Biochemist: The target is a hemerythrin-like domain-containing protein from unclassified Rhizobium, and the sequence shown may be only one domain of it.
Target sequence: MQAVRLIHAGKMALCAELEDIADRLPGNVDELACLSLAERLLPGLRHAHAYEENVLFPLYDQIASYDRASLSTDRLRTEHVADAFFADDITAMLFELGHAGRLRDPETFGFMLRGFFEGLRRHVAFEVEHVAAVIADRTVRSLT
Starting nanobody: EVQLVESGGGLVQAGGSLRLSCVASGITISGSGMAWYRQPPGNERDWVATIYSEITSYADSVKGRFTVSRDNAKNTLYLQMNSLEPEDTATYYCWDDEEVIWGQGTLVTVSS

Predicted starting complex, target first:
């Protein structure tokens, strides 16, 4: 599952960029980094979500049906919706910060960033451990 | 050079059948997850079907009508499309998960 590894690595890289921005607030703003990330954050997440929802989750749901497991990917799809809304708000503030070099309330934005990227890290860790790993393990076993 | 080449597209009447082929070169498909996608005219590329080892999965819109399979000896992925509808009109793309590459596509047109 090389594509899922690249997708998850991409999300973790976005988290690291967001963390660097948060660590520089309130006064050591890298304006170009803010603008660059503002342009890539939501498109990057939507690209990852499309792969996960169209390829990864249906494979997992098929396996879960065979094993009569009760876990489904519906919760993860709901989290994708919430993350996309959150990323849209963050994107607007990254544009403001990158254009103006400052925000009215940089401390509040710092808390928003940390809430977002820590949540995203937990989401990726869950997909790696409980979705991608289950698919990988299933491929070595015969189905009867 | 790693390459995927789709073929078997064409014009077909509604209710008809087609079989698409995707020949891989430069990679061995037996160890890969592979998929079919389609792009209707003027629209985004939509997932159709995936095969990973013995496990297959299908978009709801094609379940029961389409079957994905592969022949490891011929290094070829197939999509058997039955009961075709005008809504199935699209360029169909083969995709490989391990190399993360696309084919060039093959056009399927379903007339009413």
């Amino acid at each position: 599952m090389q594509a899922v590894r690249l997708i998850h690595a991409g999300k973790m890289a976005l988290c690291a960029e967001l963390e660097d921005i948060a660590d520089r607030l309130p006064g050591n703003v890298d304006e170009l980094a803010c603008l660059s990330l503002a342009e890539r954050l939501l498109p990057g997440l939507r690209h990852a979500h499309a792969y996960e929802e169209n390829v990864l989750f249906p494979l997992y749901d098929q396996i879960a049906s065979y094993d009569r497991a009760s876990l489904s990917t519906d919760r993860l799809r709901t989290e994708h919706v919430a993350d996309a809304f959150f990323a849209d708000d963050i994107t607007a503030m990254l544009f403001e910060l990158g254009h103006a070099g400052r925000l009215r309330d940089p401390e509040t934005f710092g808390f928003m960033l940390r809430g977002f990227f820590e949540g995203l890290r937990r989401h990726v860790a869950f997909e790696v451990e409980h979705v991608a790993a289950v698919i990988a393990d299933r491929t070595v076993r015969s189905l009867t | 050079e790693v390459q995927l080449v789709e073929s078997g597209g064409g014009l077909v009447q509604a209710g008809g059948s087609l079989r698409l082929s995707c020949v891989a070169s430069g990679i061995t498909i037996s160890g890969s997850g592979m998929a079919w996608y389609r792009q209707p005219p003027g629209n985004e590329r939509d997932w159709v079907a995936t095969i990973y080892s013995e496990i297959t999965s299908y978009a709801d819109s094609v379940k029961g009508r389409f079957t994905v399979s592969r022949d490891n000896a011929k290094n070829t992925l197939y999509l058997q499309m039955n009961s075709l509808e005008p809504e199935d009109t699209a360029t169909y793309y083969c995709w490989d998960d391990e190399e993360v590459i696309w084919g060039q596509g093959t056009l399927v047109t379903v007339s009413s």
Residue numbers simply count along each chain, not by an antibody scheme. Everything said here about structure and binding is a structure prediction model's reasonable guess, not a measurement. Trial 1 makes the replacement E54D in CDR2, shortening an acidic side chain without changing its charge. What happens?

Structural biologist: Predicted binding is about unchanged, so the starting design remains the parent. Glu54 has no steady contact with the target, whereas Asp54 forms a salt bridge with the target's Arg138 and a hydrogen bond to its Ser142. Meanwhile, the binder's Tyr52 loses its packing on Ile135. Perhaps the new polar contacts and that loss roughly cancel.

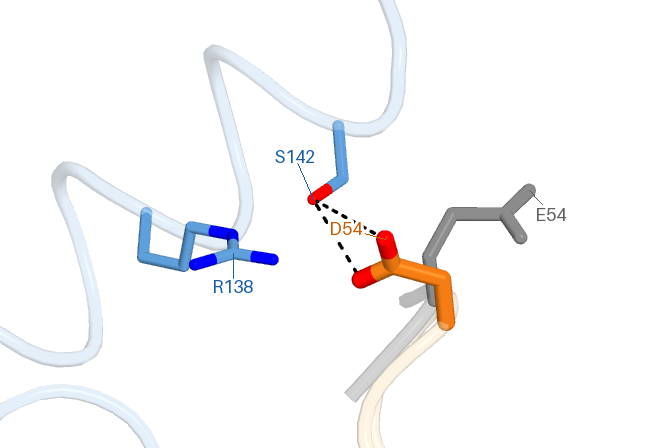
Close-up of E54D, with the old side chain in gray, the new one in orange, and the target's Arg138 and Ser142 in blue. Each close-up shows one of several predicted models, with close polar atoms joined by dashes; the description keeps to bonds found in a majority of the models.

Biochemist: Trial 2 pairs S32H in CDR1 with S57L in CDR2. One adds an aromatic ring that can also be polar; the other swaps a small polar side chain for a greasy one. How does the pair do?

Structural biologist: It is predicted to bind better, and both replacements carry forward into the new parent. Residue 32 has no steady target contact before or after. Ser57 packs only on Pro58, while Leu57 covers Val55, Pro58 and Leu59. Thr50, Ser53 and Trp95 each lose a contact elsewhere. The wider nonpolar contact at 57 is a plausible reason, but the trial cannot divide the credit.

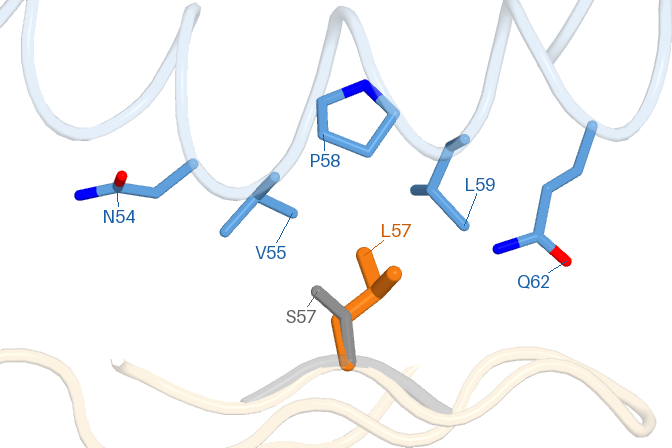
Close-up of S57L, with the old binder laid onto the new pose and the target's Asn54, Val55, Pro58, Leu59 and Gln62 drawn.

Biochemist: Trial 3 is Y52R, again in CDR2. It exchanges an aromatic ring for a long, positively charged chain. Does the target accept it?

Structural biologist: The design ranks far worse, and the parent stays. Tyr52 packs on the target's Met1, Leu59 and Ile135. With Arg52 the model finds no placement it trusts, so there are no new contacts to compare. A likely problem is the positive charge, which suits those nonpolar neighbors poorly.

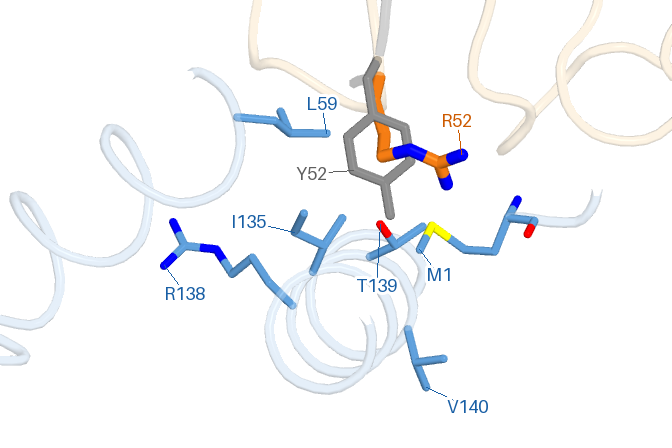
Close-up of Y52R, with the target's Met1, Leu59, Ile135, Arg138, Thr139 and Val140 drawn.

Biochemist: Trial 4 returns to position 57 with L57M, trading one nonpolar side chain for a more flexible one. Is that a minor change?

Structural biologist: Not in the predictions: there is a large predicted loss, and Leu57 is kept. Leu57 lies against Val55, Pro58 and Leu59, but the Met57 version has no reliable pose. Both side chains are nonpolar and similar in size, so the contacts leave this result unexplained.

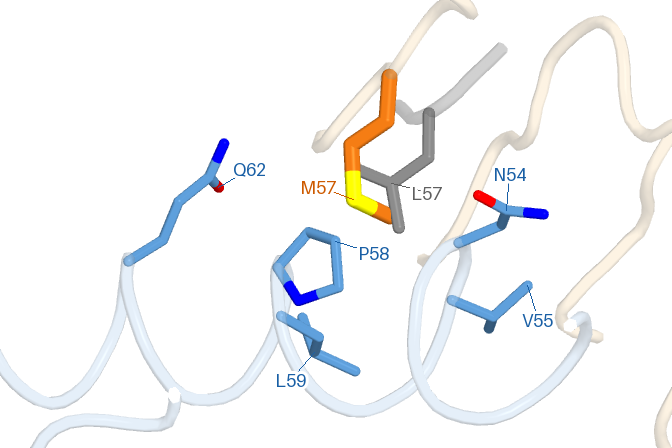
Close-up of L57M, with the target's Asn54, Val55, Pro58, Leu59 and Gln62 drawn.

Biochemist: Trial 5 makes G33L in CDR1, putting a nonpolar side chain where there was none. What does it do?

Structural biologist: Predicted binding is stronger, so Leu33 joins His32 and Leu57 in the parent. Gly33 makes no steady contact; Leu33 packs on the target's Met1. Asp97 also gains a side-chain hydrogen bond to Met1's backbone, although Tyr52 gives up its own packing on Met1. The gain probably reflects the nonpolar match between Leu33 and Met1.

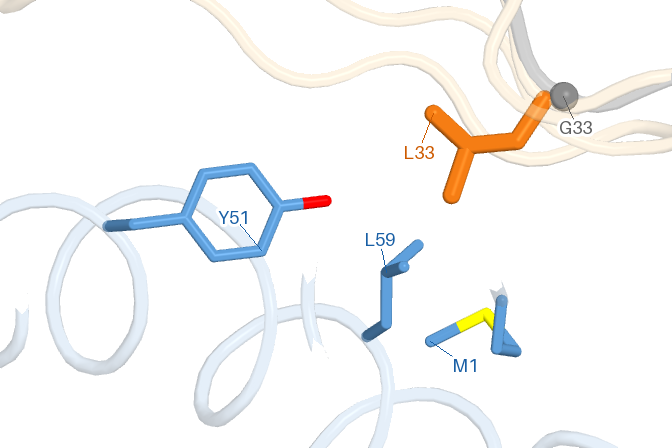
Close-up of G33L, with the target's Met1, Tyr51 and Leu59 drawn.

Biochemist: Trial 6 is S53A in CDR2, which removes a hydroxyl. Is that hydroxyl needed?

Structural biologist: Apparently not, since the design ranks level with the parent, which is retained. Both Ser53 and Ala53 only graze the target's Ser142, and the binder's Val100 picks up packing on Leu6. The hydroxyl probably contributes little here.

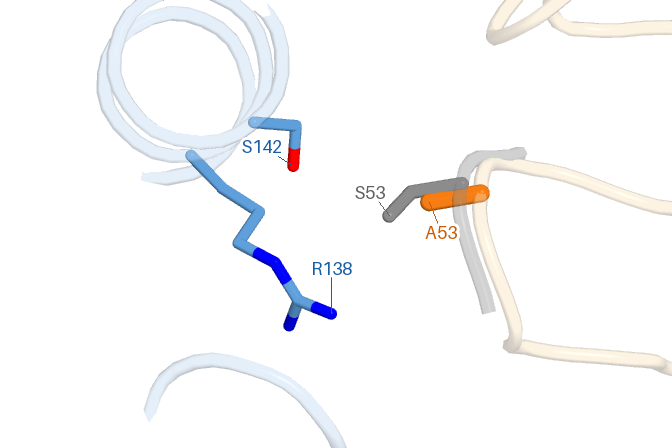
Close-up of S53A, with the target's Arg138 and Ser142 drawn.

Biochemist: Trial 7 is E98Q in CDR3, which keeps the approximate size but removes the negative charge. Does the charge matter?

Structural biologist: Little changes in predicted binding, and the parent keeps Glu98. Either side chain makes only marginal contact with the target's Gln2. With so light a touch, the charge likely has little to act on.

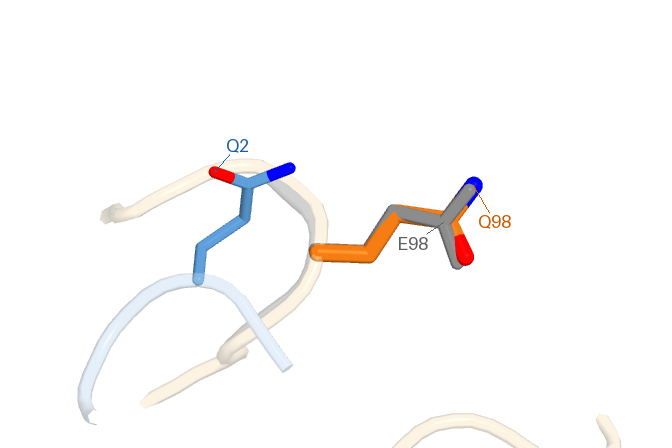
Close-up of E98Q, with the target's Gln2 drawn.

Biochemist: Trial 8 tries L57W, placing a large aromatic ring at position 57. Does more surface help?

Structural biologist: No, this one is predicted to bind far worse, and Leu57 stays. Trp57 keeps the packing on Val55, Pro58 and Leu59 and even adds a hydrogen bond to Asn54's backbone. Elsewhere, Tyr52 loses its hydrogen bond to Ile135's backbone, Ile55 its packing on Ile63, and Asp97 its hydrogen bond to Met1's backbone. Asp97 bonds to Tyr51 instead, and Val100 gains Leu6. The ring's bulk may disturb neighboring contacts.

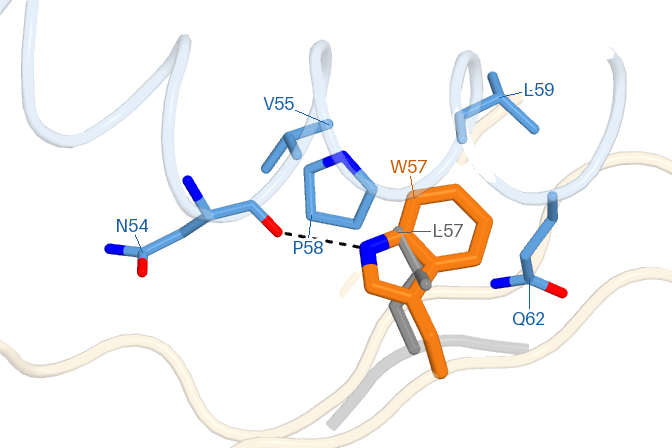
Close-up of L57W, with the target's Asn54, Val55, Pro58, Leu59 and Gln62 drawn.

Biochemist: Trial 9 combines G31T in CDR1 with D97Y in CDR3, where an aromatic side chain replaces an acid. What is the result?

Structural biologist: A large predicted loss, so neither replacement is kept. Thr31 gains packing on Leu143. Asp97's side chain hydrogen-bonds to the backbone of Met1, Gln2 and Ala3; Tyr97 instead packs on Ala3, Tyr51 and Val55, with only a backbone-to-backbone hydrogen bond to Ala3. New contacts from Leu33, Glu98 and Val100 do not rescue the ranking. Losing the acid's hydrogen bonds is a reasonable suspect, though two changes arrive together.

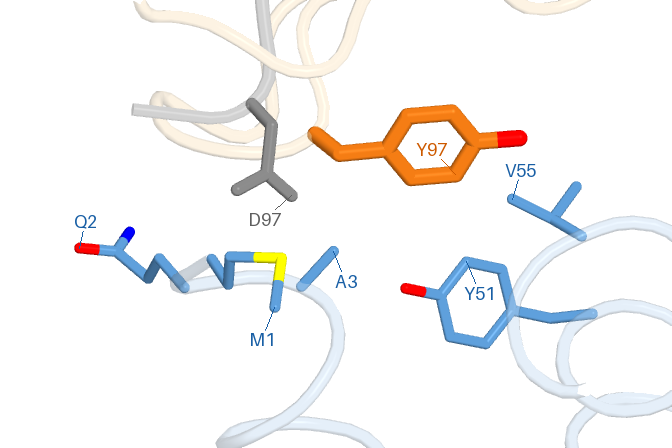
Close-up of D97Y, with the target's Met1, Gln2, Ala3, Tyr51 and Val55 drawn.

Biochemist: Trial 10 tests position 31 alone with G31P, exchanging the most flexible residue for a rigid one. Does the loop tolerate it?

Structural biologist: It seems to: predicted binding is essentially the same, and the parent keeps Gly31. Glycine has no steady target contact, and Pro31 merely brushes Thr139. So slight a contact would be expected to matter little.

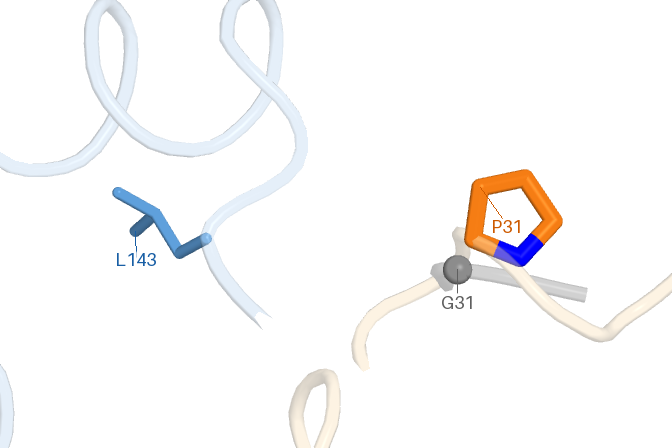
Close-up of G31P, with the target's Leu143 drawn.

Biochemist: Trial 11 is Y52I. It keeps a nonpolar side chain at position 52 but removes the ring and hydroxyl. Is that enough?

Structural biologist: It ranks far worse, and Tyr52 remains. In the parent, Tyr52 packs on Leu59 and Ile135 and hydrogen-bonds to Ile135's backbone and to Thr139. Ile52 packs on Leu59 and Thr139 only. Isoleucine's side chain cannot hydrogen-bond, which probably accounts for part of the loss.

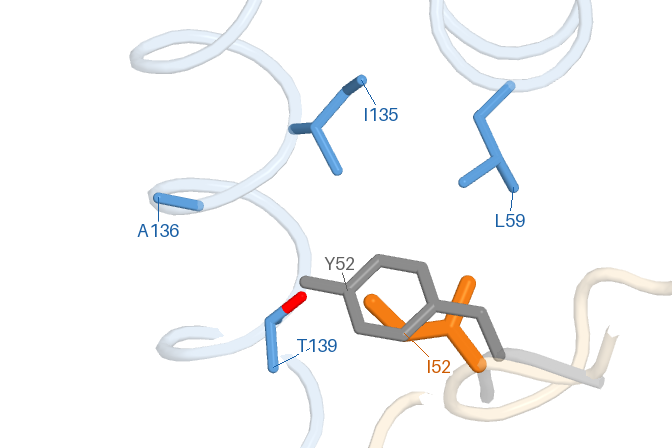
Close-up of Y52I, with the target's Leu59, Ile135, Ala136 and Thr139 drawn.

Biochemist: Trial 12 joins L33Y in CDR1 to S53P in CDR2, adding a polar aromatic and a rigid residue. How does that pair fare?

Structural biologist: Predicted binding is much weaker, so Leu33 and Ser53 stay. Leu33 packs on Met1 and Ser53 grazes Ser142, but the double replacement yields no dependable pose. The contacts therefore cannot say which change is to blame. The tolerance of Ala53 does not clear proline, which is far more rigid.

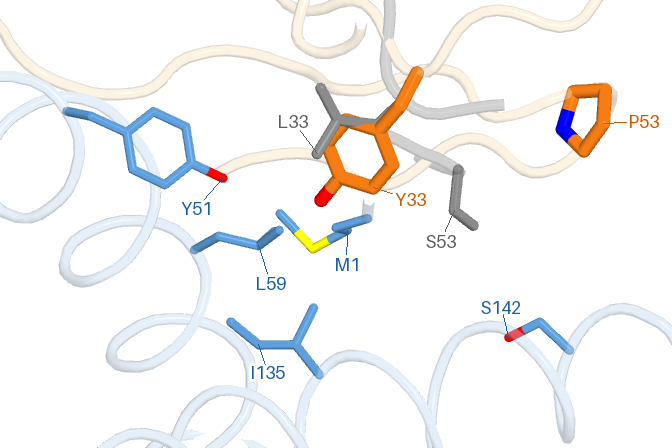
Close-up of L33Y + S53P, with the target's Met1, Tyr51, Leu59, Ile135 and Ser142 drawn.

Biochemist: Trial 13 is L57T, a smaller and partly polar side chain at position 57. Does giving up nonpolar surface cost anything?

Structural biologist: On the contrary, the design is predicted to bind better, and Thr57 replaces Leu57 in the parent. Thr57 still packs on Pro58 and Leu59 but releases Val55. Leu33 now packs on Val55 and Leu59, and Thr50 on Leu59. The smaller side chain may leave room for these neighbors.

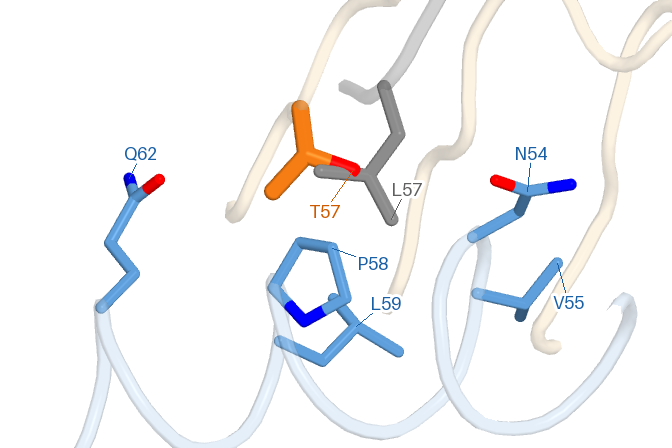
Close-up of L57T, with the target's Asn54, Val55, Pro58, Leu59 and Gln62 drawn.

Biochemist: Trial 14 makes D97L on its own, swapping the CDR3 acid for a nonpolar side chain. What follows?

Structural biologist: A large predicted loss; the parent keeps Asp97. The acid's side-chain hydrogen bonds to the backbone of Met1, Gln2 and Ala3 disappear. Leu97 packs on Ala3 and Tyr51 and has a backbone-to-backbone hydrogen bond with Ala3. Glu98 and Val100 gain contacts, while Leu33, Trp47 and Trp95 each lose one. Leucine's side chain cannot replace the lost hydrogen bonds, the likeliest reason.

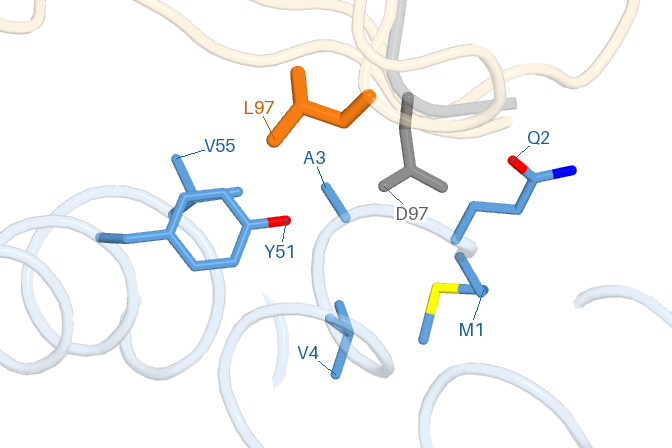
Close-up of D97L, with the target's Met1, Gln2, Ala3, Val4, Tyr51 and Val55 drawn.

Biochemist: Trial 15 combines E54F in CDR2 with W95E in CDR3, so one acid becomes aromatic and one aromatic becomes acidic. Where does it rank?

Structural biologist: It ranks worse, and neither change is adopted. Glu54 only skims Val140, while Phe54 packs on Ser142. Trp95 packs on Ala3 and Tyr51, but Glu95 has no steady contact. Tyr52 and Ser53 gain some packing; Trp47 loses Val55, and Tyr52 loses its hydrogen bond to Ile135's backbone. Losing Trp95's packing may contribute, but the pair cannot be separated.

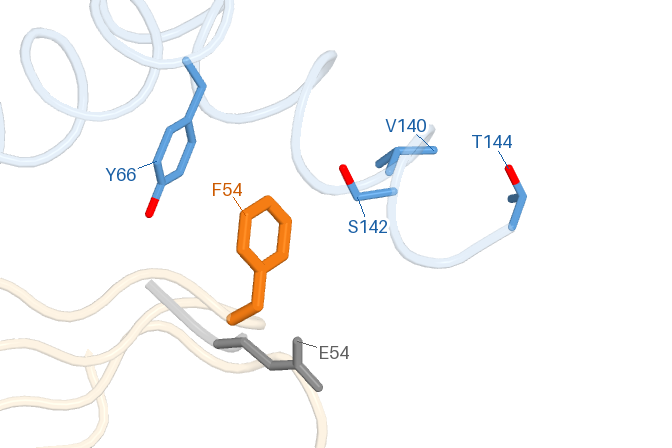
Close-up of E54F, with the target's Tyr66, Val140, Ser142 and Thr144 drawn.

Biochemist: Which design is the overall best, and how does it compare with the start?

Structural biologist: It is the parent from trial 13, carrying S32H + G33L + S57T relative to the start, and it is predicted to bind far better.
Best design: EVQLVESGGGLVQAGGSLRLSCVASGITISGHLMAWYRQPPGNERDWVATIYSEITTYADSVKGRFTVSRDNAKNTLYLQMNSLEPEDTATYYCWDDEEVIWGQGTLVTVSS

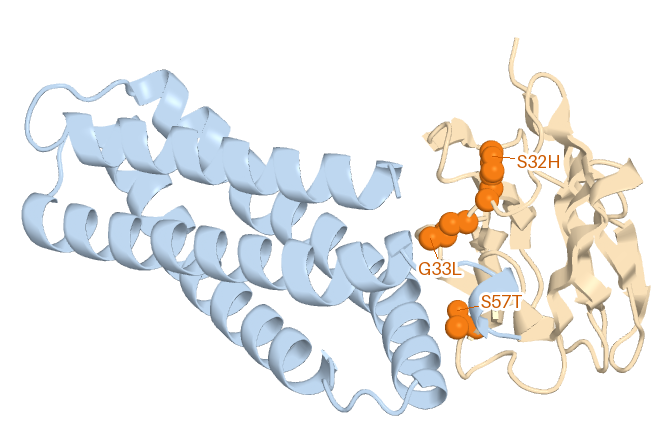
The whole final complex, with the target in pale blue, the binder in pale orange, and the side chains that differ from the start as orange spheres.

Biochemist: What, then, does this target want from a binder?

Structural biologist: The predictions favor an acid at 97, whose side chain hydrogen-bonds to the backbone of Met1, Gln2 and Ala3; leucine alone is much worse there. They favor tyrosine at 52, which both packs and hydrogen-bonds around Leu59 and Ile135; arginine and isoleucine both fail to replace it.

Position 33 favors leucine over glycine, against Met1, Val55 and Leu59. Tyrosine there is tested only alongside Pro53, so its effect is unclear. At 57, compact threonine ranks above leucine against Pro58 and Leu59. Bulky tryptophan is best avoided, as is methionine, though its failure is unexplained.

Trp95 probably deserves keeping for its packing on Ala3 and Tyr51, with the doubt that its only test includes Phe54. Trp47, Thr50, Ile55 and Val100 also line the predicted interface, but no trial changes them. Single replacements G31P, S53A, E54D and E98Q make little difference, so those positions offer some freedom, at least for these changes. His32 touches nothing steadily, and its contribution remains unknown.